# Designing a minibinder against HypA

The surface covered by this binder runs along the target's N-terminal helix and across a neighboring strand near its C-terminus, offering a mix of charged and nonpolar side chains. The target is the hydrogenase maturation factor HypA from Thermoprotei, and the binder has 65 residues in three helices. All structures and binding effects here were computed, not measured.

Target sequence: MHEWALAEAIVKLIEHRALKDGANRLNRIEIVLGKLQQIDEEIFLYAFKELLNVLKNEKNIEVVEYRLTREDPEFKCNRCGLTWSFDTNTVSSDELEMIHFVPETVHSFISCPHCGSHDFEITRGRGISIRIIESAEV

Starting binder: PSEEELEQMQSELIYELAELKSDPDEDTPAKIERLMNQYADAAEDSEDVQEVVEVGKEIIEEYRQ

The predicted pose of the binder on its target:
Amino acid sequence: MHEWALAEAIVKLIEHRALKDGANRLNRIEIVLGKLQQIDEEIFLYAFKELLNVLKNEKNIEVVEYRLTREDPEFKCNRCGLTWSFDTNTVSSDELEMIHFVPETVHSFISCPHCGSHDFEITRGRGISIRIIESAEV
Amino acid sequence: PSEEELEQMQSELIYELAELKSDPDEDTPAKIERLMNQYADAAEDSEDVQEVVEVGKEIIEEYRQ
Repeated sequence: MHEWALAEAIVKLIEHRALKDGANRLNRIEIVLGKLQQIDEEIFLYAFKELLNVLKNEKNIEVVEYRLTREDPEFKCNRCGLTWSFDTNTVSSDELEMIHFVPETVHSFISCPHCGSHDFEITRGRGISIRIIESAEV
Repeated sequence: PSEEELEQMQSELIYELAELKSDPDEDTPAKIERLMNQYADAAEDSEDVQEVVEVGKEIIEEYRQ
């Protein structure tokens, strides 16, 4: 399962950071999930919460707060230089699944809104990022 | 690599590591090792990427025990 495997990897990274820094309490975990990734948020959050409970009970490492945000894809036109994002809700779930498995197919569904070129790069929205905040100040 | 490119590399590495873990086989430790070595070389200056590389190596050790 993609969602559980992803949650496991993230919690392992959290554990690694906490042990390295000698911290038993982490103020906030910020997770940014790219919308081009076909991850079920409910399943991911369920797995993440369960694994955080295990981390607390077995390693005495507590995460006080976590936030999940979704990142719209961002593109840059190679012809005219325009940077833009688009709302993934404007494509079908079948099209999103194709983009997930064969990301280069996005060039068939999307064109630069300024010049119409299909020659662009995906600059955001394909990954998952994590930020570990150990103190309450930021 | 720029700071933005390094952030994207960390993001992609986390995802790829998760993909390898999602359907493991007897070759999974070797696949993880190759992935970690690739990113370790490509992103020598990123502490964030190297942190993921270290986690990957810990996972490999768990498979081999």

Each candidate was built from the parent sequence, meaning the best design so far, and compared with it. Mutations always refer to the binder.

## The target's strand edge and charged helix

Gln10Leu, in helix 1, was predicted to destabilize the complex severely. Gln10 had only grazed target Ile130, yet with leucine no reliable pose emerged. So faint a contact did not explain the size of the loss.

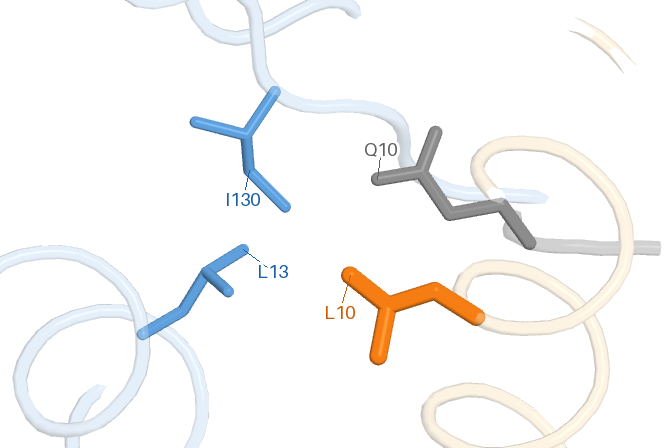
Gln10Leu near target Leu13 and Ile130, with the old side chain gray, the new one orange and target residues blue. The close-ups each come from a single predicted structure, whose polar contacts are dashed; a bond that most other predictions lack is treated as absent in the text.

Ile59Leu, in helix 3, was predicted to stabilize the complex and became the parent sequence. Leucine touched target Lys12 less than isoleucine had, so the benefit was probably indirect. Binder Gln10 gained a hydrogen bond to the backbone of target Ile130 and binder Glu7 paired with target Arg124, although polar contacts to target His2 and Glu8 disappeared.

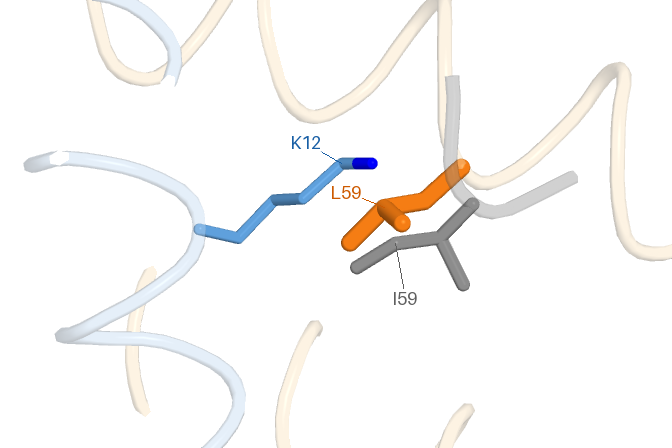
Ile59Leu beside target Lys12.

The next candidate combined Glu7Gln in helix 1 with Glu51Asp in helix 3. Predicted stability rose, and both were kept. Gln7 gave up the salt bridge to target Arg124 and settled against target Ser129. Asp51 retained the bridge to target Arg17 and added one to Lys20, suggesting that a shorter acid suited this basic patch, though neither mutation was tested alone.

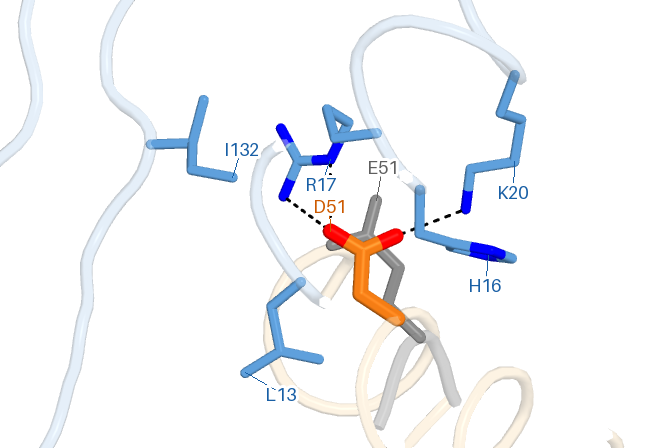
Glu51Asp among target Leu13, His16, Arg17 and Lys20.

Glu4Gly in helix 1 and Glu47Lys in helix 3 left predicted stability essentially unchanged and were not adopted. The salt bridges to target Arg124 and Arg17, respectively, were lost, although Lys47 still lay against Arg17. The reversal also removed an acid from beside target Asp21, which may have compensated.

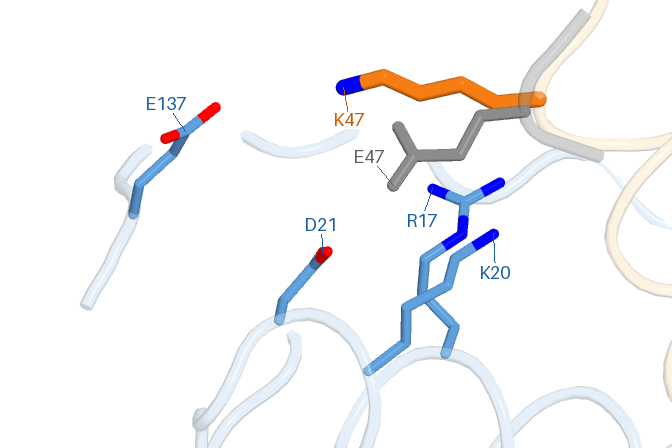
Glu47Lys near target Arg17, Lys20 and Asp21.

## The nonpolar patch at the target's N-terminus

With Ala18Lys, in helix 1, the complex was predicted to be far less stable. Ala18 had nestled against target Ala5 and Leu6, whereas the lysine variant had no dependable pose. A long, charged side chain probably could not fit where a methyl group had.

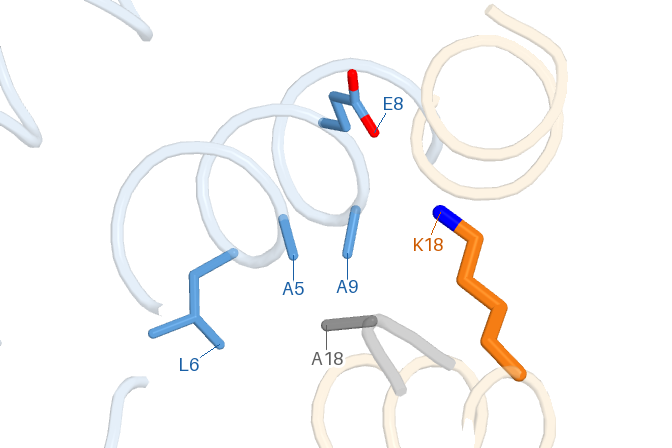
Ala18Lys laid onto the parent's pose, near target Ala5, Leu6, Glu8 and Ala9.

## The basic patch facing helix 3

Glu47Ala and Glu58Ala, both in helix 3, were together predicted to destabilize the complex. The glutamates had paired with target Arg17 and Lys12, respectively, and neither alanine held a contact. Since the earlier loss of Glu47 had been tolerated, Glu58 was the likelier cause.

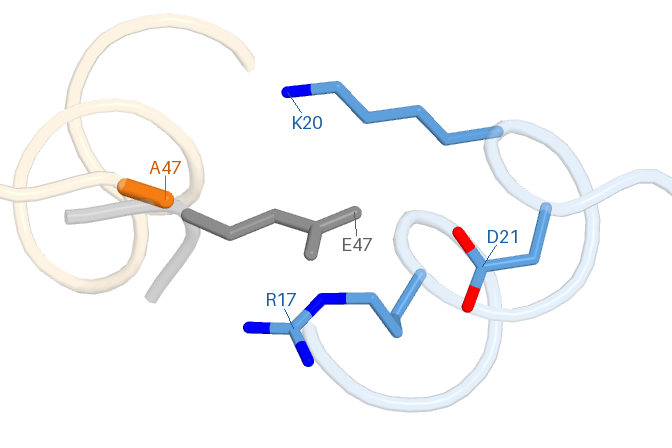
Glu47Ala near target Arg17, Lys20 and Asp21.

Another helix 3 candidate, carrying Glu47Ala, Gln50Arg and Glu58Asp, was also predicted to be destabilizing. Ala47 merely brushed target Arg17, and Arg50 put a positive charge beside target Lys20. Asp58 kept its charge but lost the bridge to target Lys12, perhaps because it was too short.

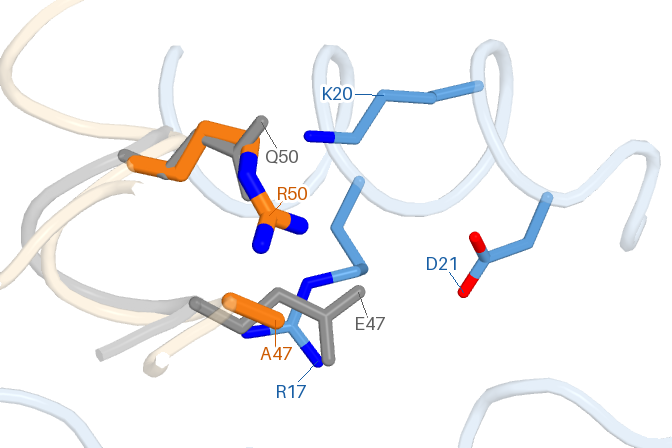
Glu47Ala and Gln50Arg near target Arg17, Lys20 and Asp21.

Pairing Gln10Trp in helix 1 with Glu47Arg in helix 3 brought a large predicted destabilization. Trp10 contacted target Leu13, Ser129 and Ile130 but lost the backbone hydrogen bond, and its bulk may have displaced binder Ile14 from target Ile10. Arg47 bridged to target Asp21 and Glu134 while sitting against the like-charged Arg17. Either mutation could have been responsible.

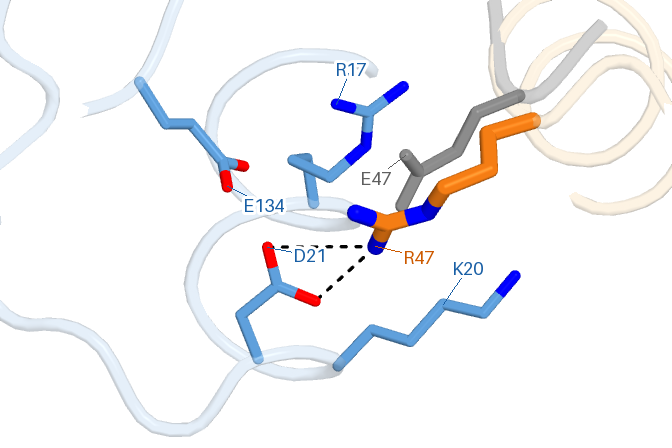
Glu47Arg among target Arg17, Lys20, Asp21 and Glu134.

Glu3Gln and Glu4Lys in helix 1, plus Glu47Gln and Asp48Ile in helix 3, were predicted to destabilize the complex. Asp48 had bridged to target Arg17 and hydrogen-bonded to the backbone of target Ile132, while isoleucine found no lasting contact. Gln47 also lost Arg17, Gln3 made no stable contact, and Lys4 paired with target Glu74 but crowded Arg124. Removing so much negative charge probably suited this basic surface poorly.

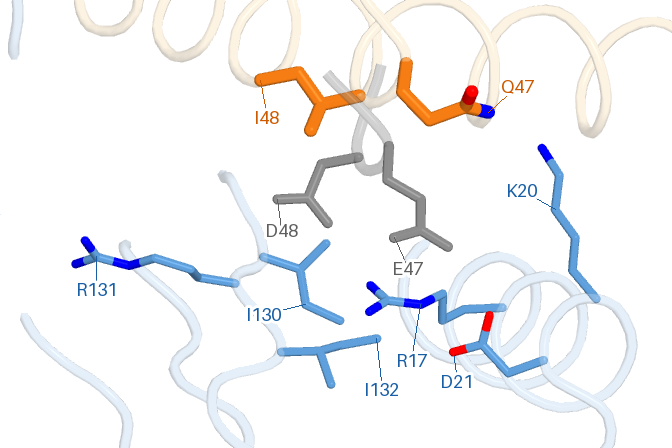
Glu47Gln and Asp48Ile near target Arg17, Lys20 and Ile132.

## The center of the interface and its rim

Predicted stability fell with Ser11Gly in helix 1 and Val52Leu in helix 3. Gly11 still hydrogen-bonded to the backbone of target Ile128, now through its own backbone, and Leu52 still met target Leu13. However, binder Gln10 lost its hold on target Ser129 and Ile130. A more flexible helix or a bulkier core residue might have shifted the fit.

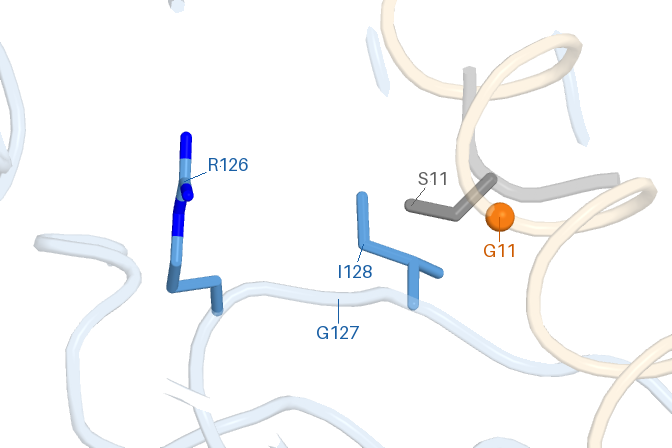
Ser11Gly beside target Arg126, Gly127 and Ile128.

A candidate with Gln7Glu, Gln38Glu, Glu54Asp and Leu59Ile, spread over all three helices, was predicted to destabilize the complex. Glu7 lost target Ser129, and position 38 stayed out of contact. Asp54 remained against target His16 but lost its hydrogen bond and the bridge to Lys20. Ile59 regained target Lys12, yet binder Gln10 let go of the strand, consistent with undoing earlier gains.

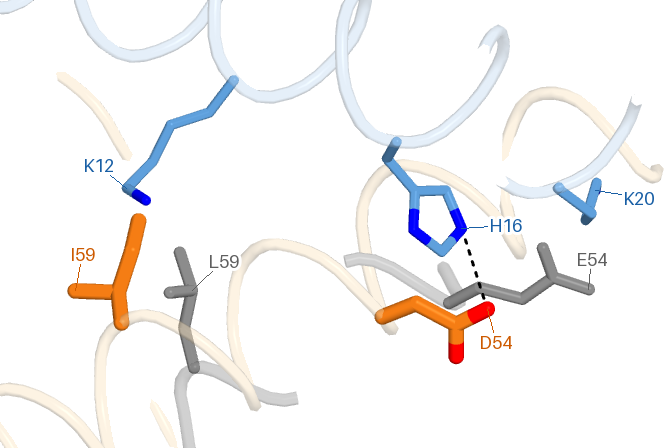
Glu54Asp and Leu59Ile near target Lys12, His16 and Lys20.

Asp48Met with Asp51Tyr, in helix 3, was predicted to be strongly destabilizing. Met48 made no persistent contact. Tyr51 lay across target His16, Arg17 and Lys20 but could not form salt bridges. The pair apparently gave up charge pairing around Arg17 without enough packing in return.

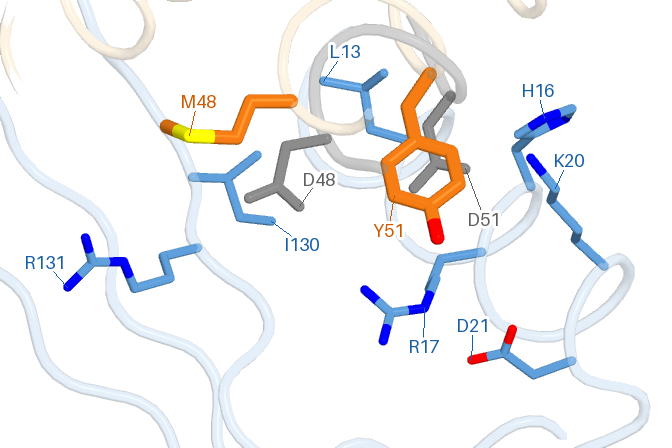
Asp48Met and Asp51Tyr near target His16, Arg17, Lys20 and Ile130.

Further along helix 3, Glu58Leu and Leu59Ala lowered the predicted stability of the complex. Leu58 only skimmed target His16, and Ala59 had no consistent partner. As in the other candidates that replaced Glu58, the bridge to target Lys12 was gone, pointing to its value without isolating it.

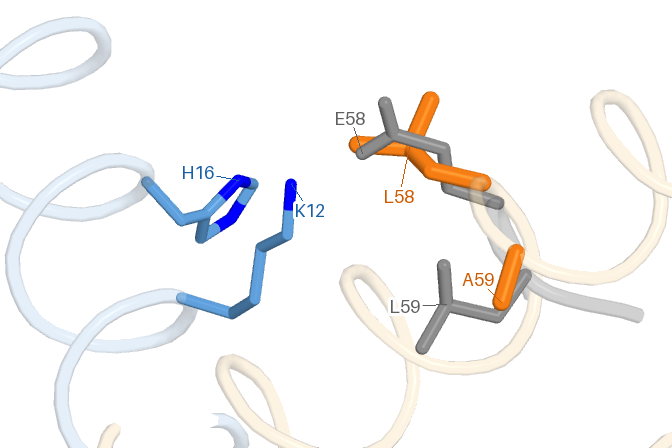
Glu58Leu and Leu59Ala near target Lys12 and His16.

Gln10Leu, Lys31Arg and Val52Ala, one in each helix, made no appreciable predicted difference, so the parent sequence stayed. Leu10 rested on target Ile130 without the hydrogen bond, Ala52 eased away from target Leu13, and position 31 remained outside the interface. Leucine's earlier penalty therefore seemed to depend on the surrounding sequence.

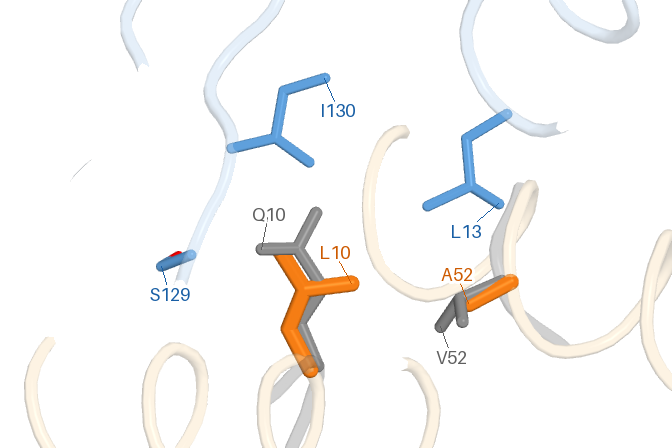
Gln10Leu and Val52Ala near target Leu13, Ser129 and Ile130.

## Along the target's C-terminal strand

Glu4Met, in helix 1, was predicted neither to stabilize nor to destabilize the complex and was set aside. Methionine replaced the salt bridge to target Arg124 with simple packing, suggesting that this position did not need a charge.

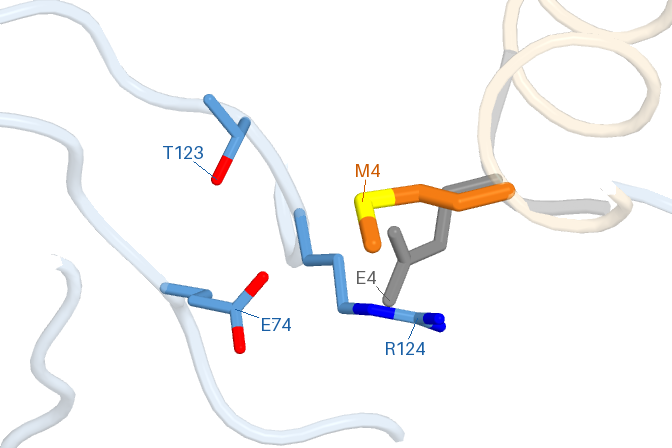
Glu4Met near target Glu74, Thr123 and Arg124.

Ser46Asp, in the loop before helix 3, came with Asp48Phe, Val52Ala and Glu54Asp in the helix itself. The set was predicted to stabilize the complex and was carried forward. Phe48 traded aspartate's polar contacts for broad packing along target Ile130, Arg131, Ile132 and Ile133, which isoleucine and methionine had not achieved. Ala52 only lightly touched target Leu13 and may have made room for the ring. Asp54 kept the hydrogen bond to target His16 but lost Lys20, and Asp46 made no regular contact. Phe48 was the most plausible contributor, though it was not isolated.

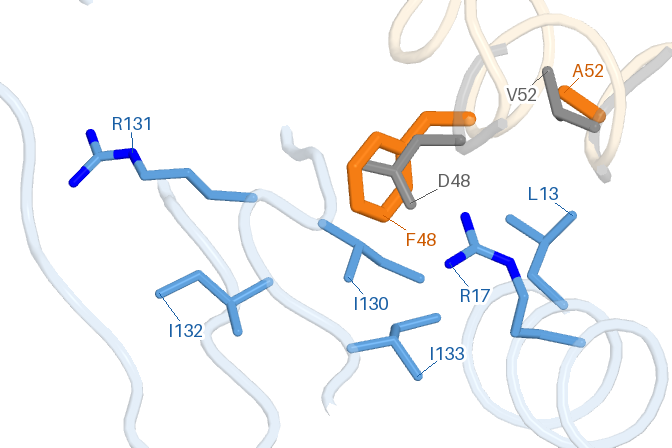
Asp48Phe and Val52Ala near target Leu13, Arg17 and Ile130 through Ile133.

Glu4Pro and Tyr15Phe in helix 1, with Glu61Ala in helix 3, were predicted to stabilize the complex and were retained. Pro4 leaned on target Arg124 and removed an acid from beside target Glu74, while binder Glu3 took over the salt bridge. Phe15 lost the hydrogen bond to target Gln37 but kept its packing there and against Leu6, Gly127 and Ile128, so the hydroxyl appeared dispensable. Position 61 stayed out of contact, and the credit could not be divided.

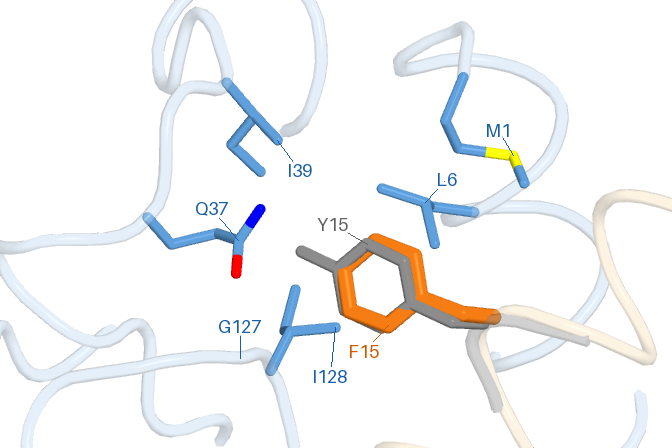
Tyr15Phe among target Leu6, Gln37, Gly127 and Ile128.

## What this surface wants from a binder

That candidate was the best overall, with a confidently modelled interface and far greater predicted stability than the starting complex.

Final binder: PSEPELQQMQSELIFELAELKSDPDEDTPAKIERLMNQYADAAEDDEFVQDAVDVGKELIAEYRQ

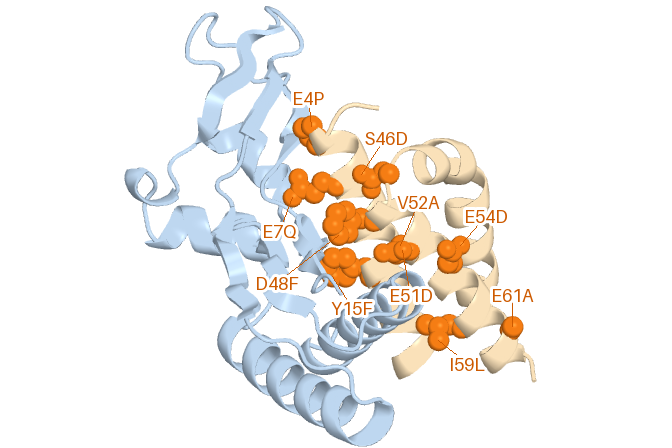
The final complex, with the target pale blue, the binder pale orange and side chains that differ from the start as orange spheres.

The predictions favored a nonpolar center. Binder Ile14 and Val55 covered target Leu13, aromatic Phe15 met target Leu6 and Ile128, and Phe48 lay along target Ile130 through Ile133. Small Ala18 fitted against target Ala5 and Leu6. Along the strand, binder Gln10 and Ser11 supplied hydrogen bonds to the target backbone, while Gln7 bonded to target Glu71, Arg124 and Ser129.

Facing the target's basic helix, the favored side chains were acids of the right length: Asp51 for Arg17 and Lys20, and Glu58 for Lys12. Leucine was preferred at binder position 59 despite little direct contact, and position 4 was permissive.

The predictions argued most directly against lysine at binder position 18. From combined mutations, they also discouraged tryptophan at 10, arginine at 50, and stripping acids from helix 3 without gaining packing in exchange.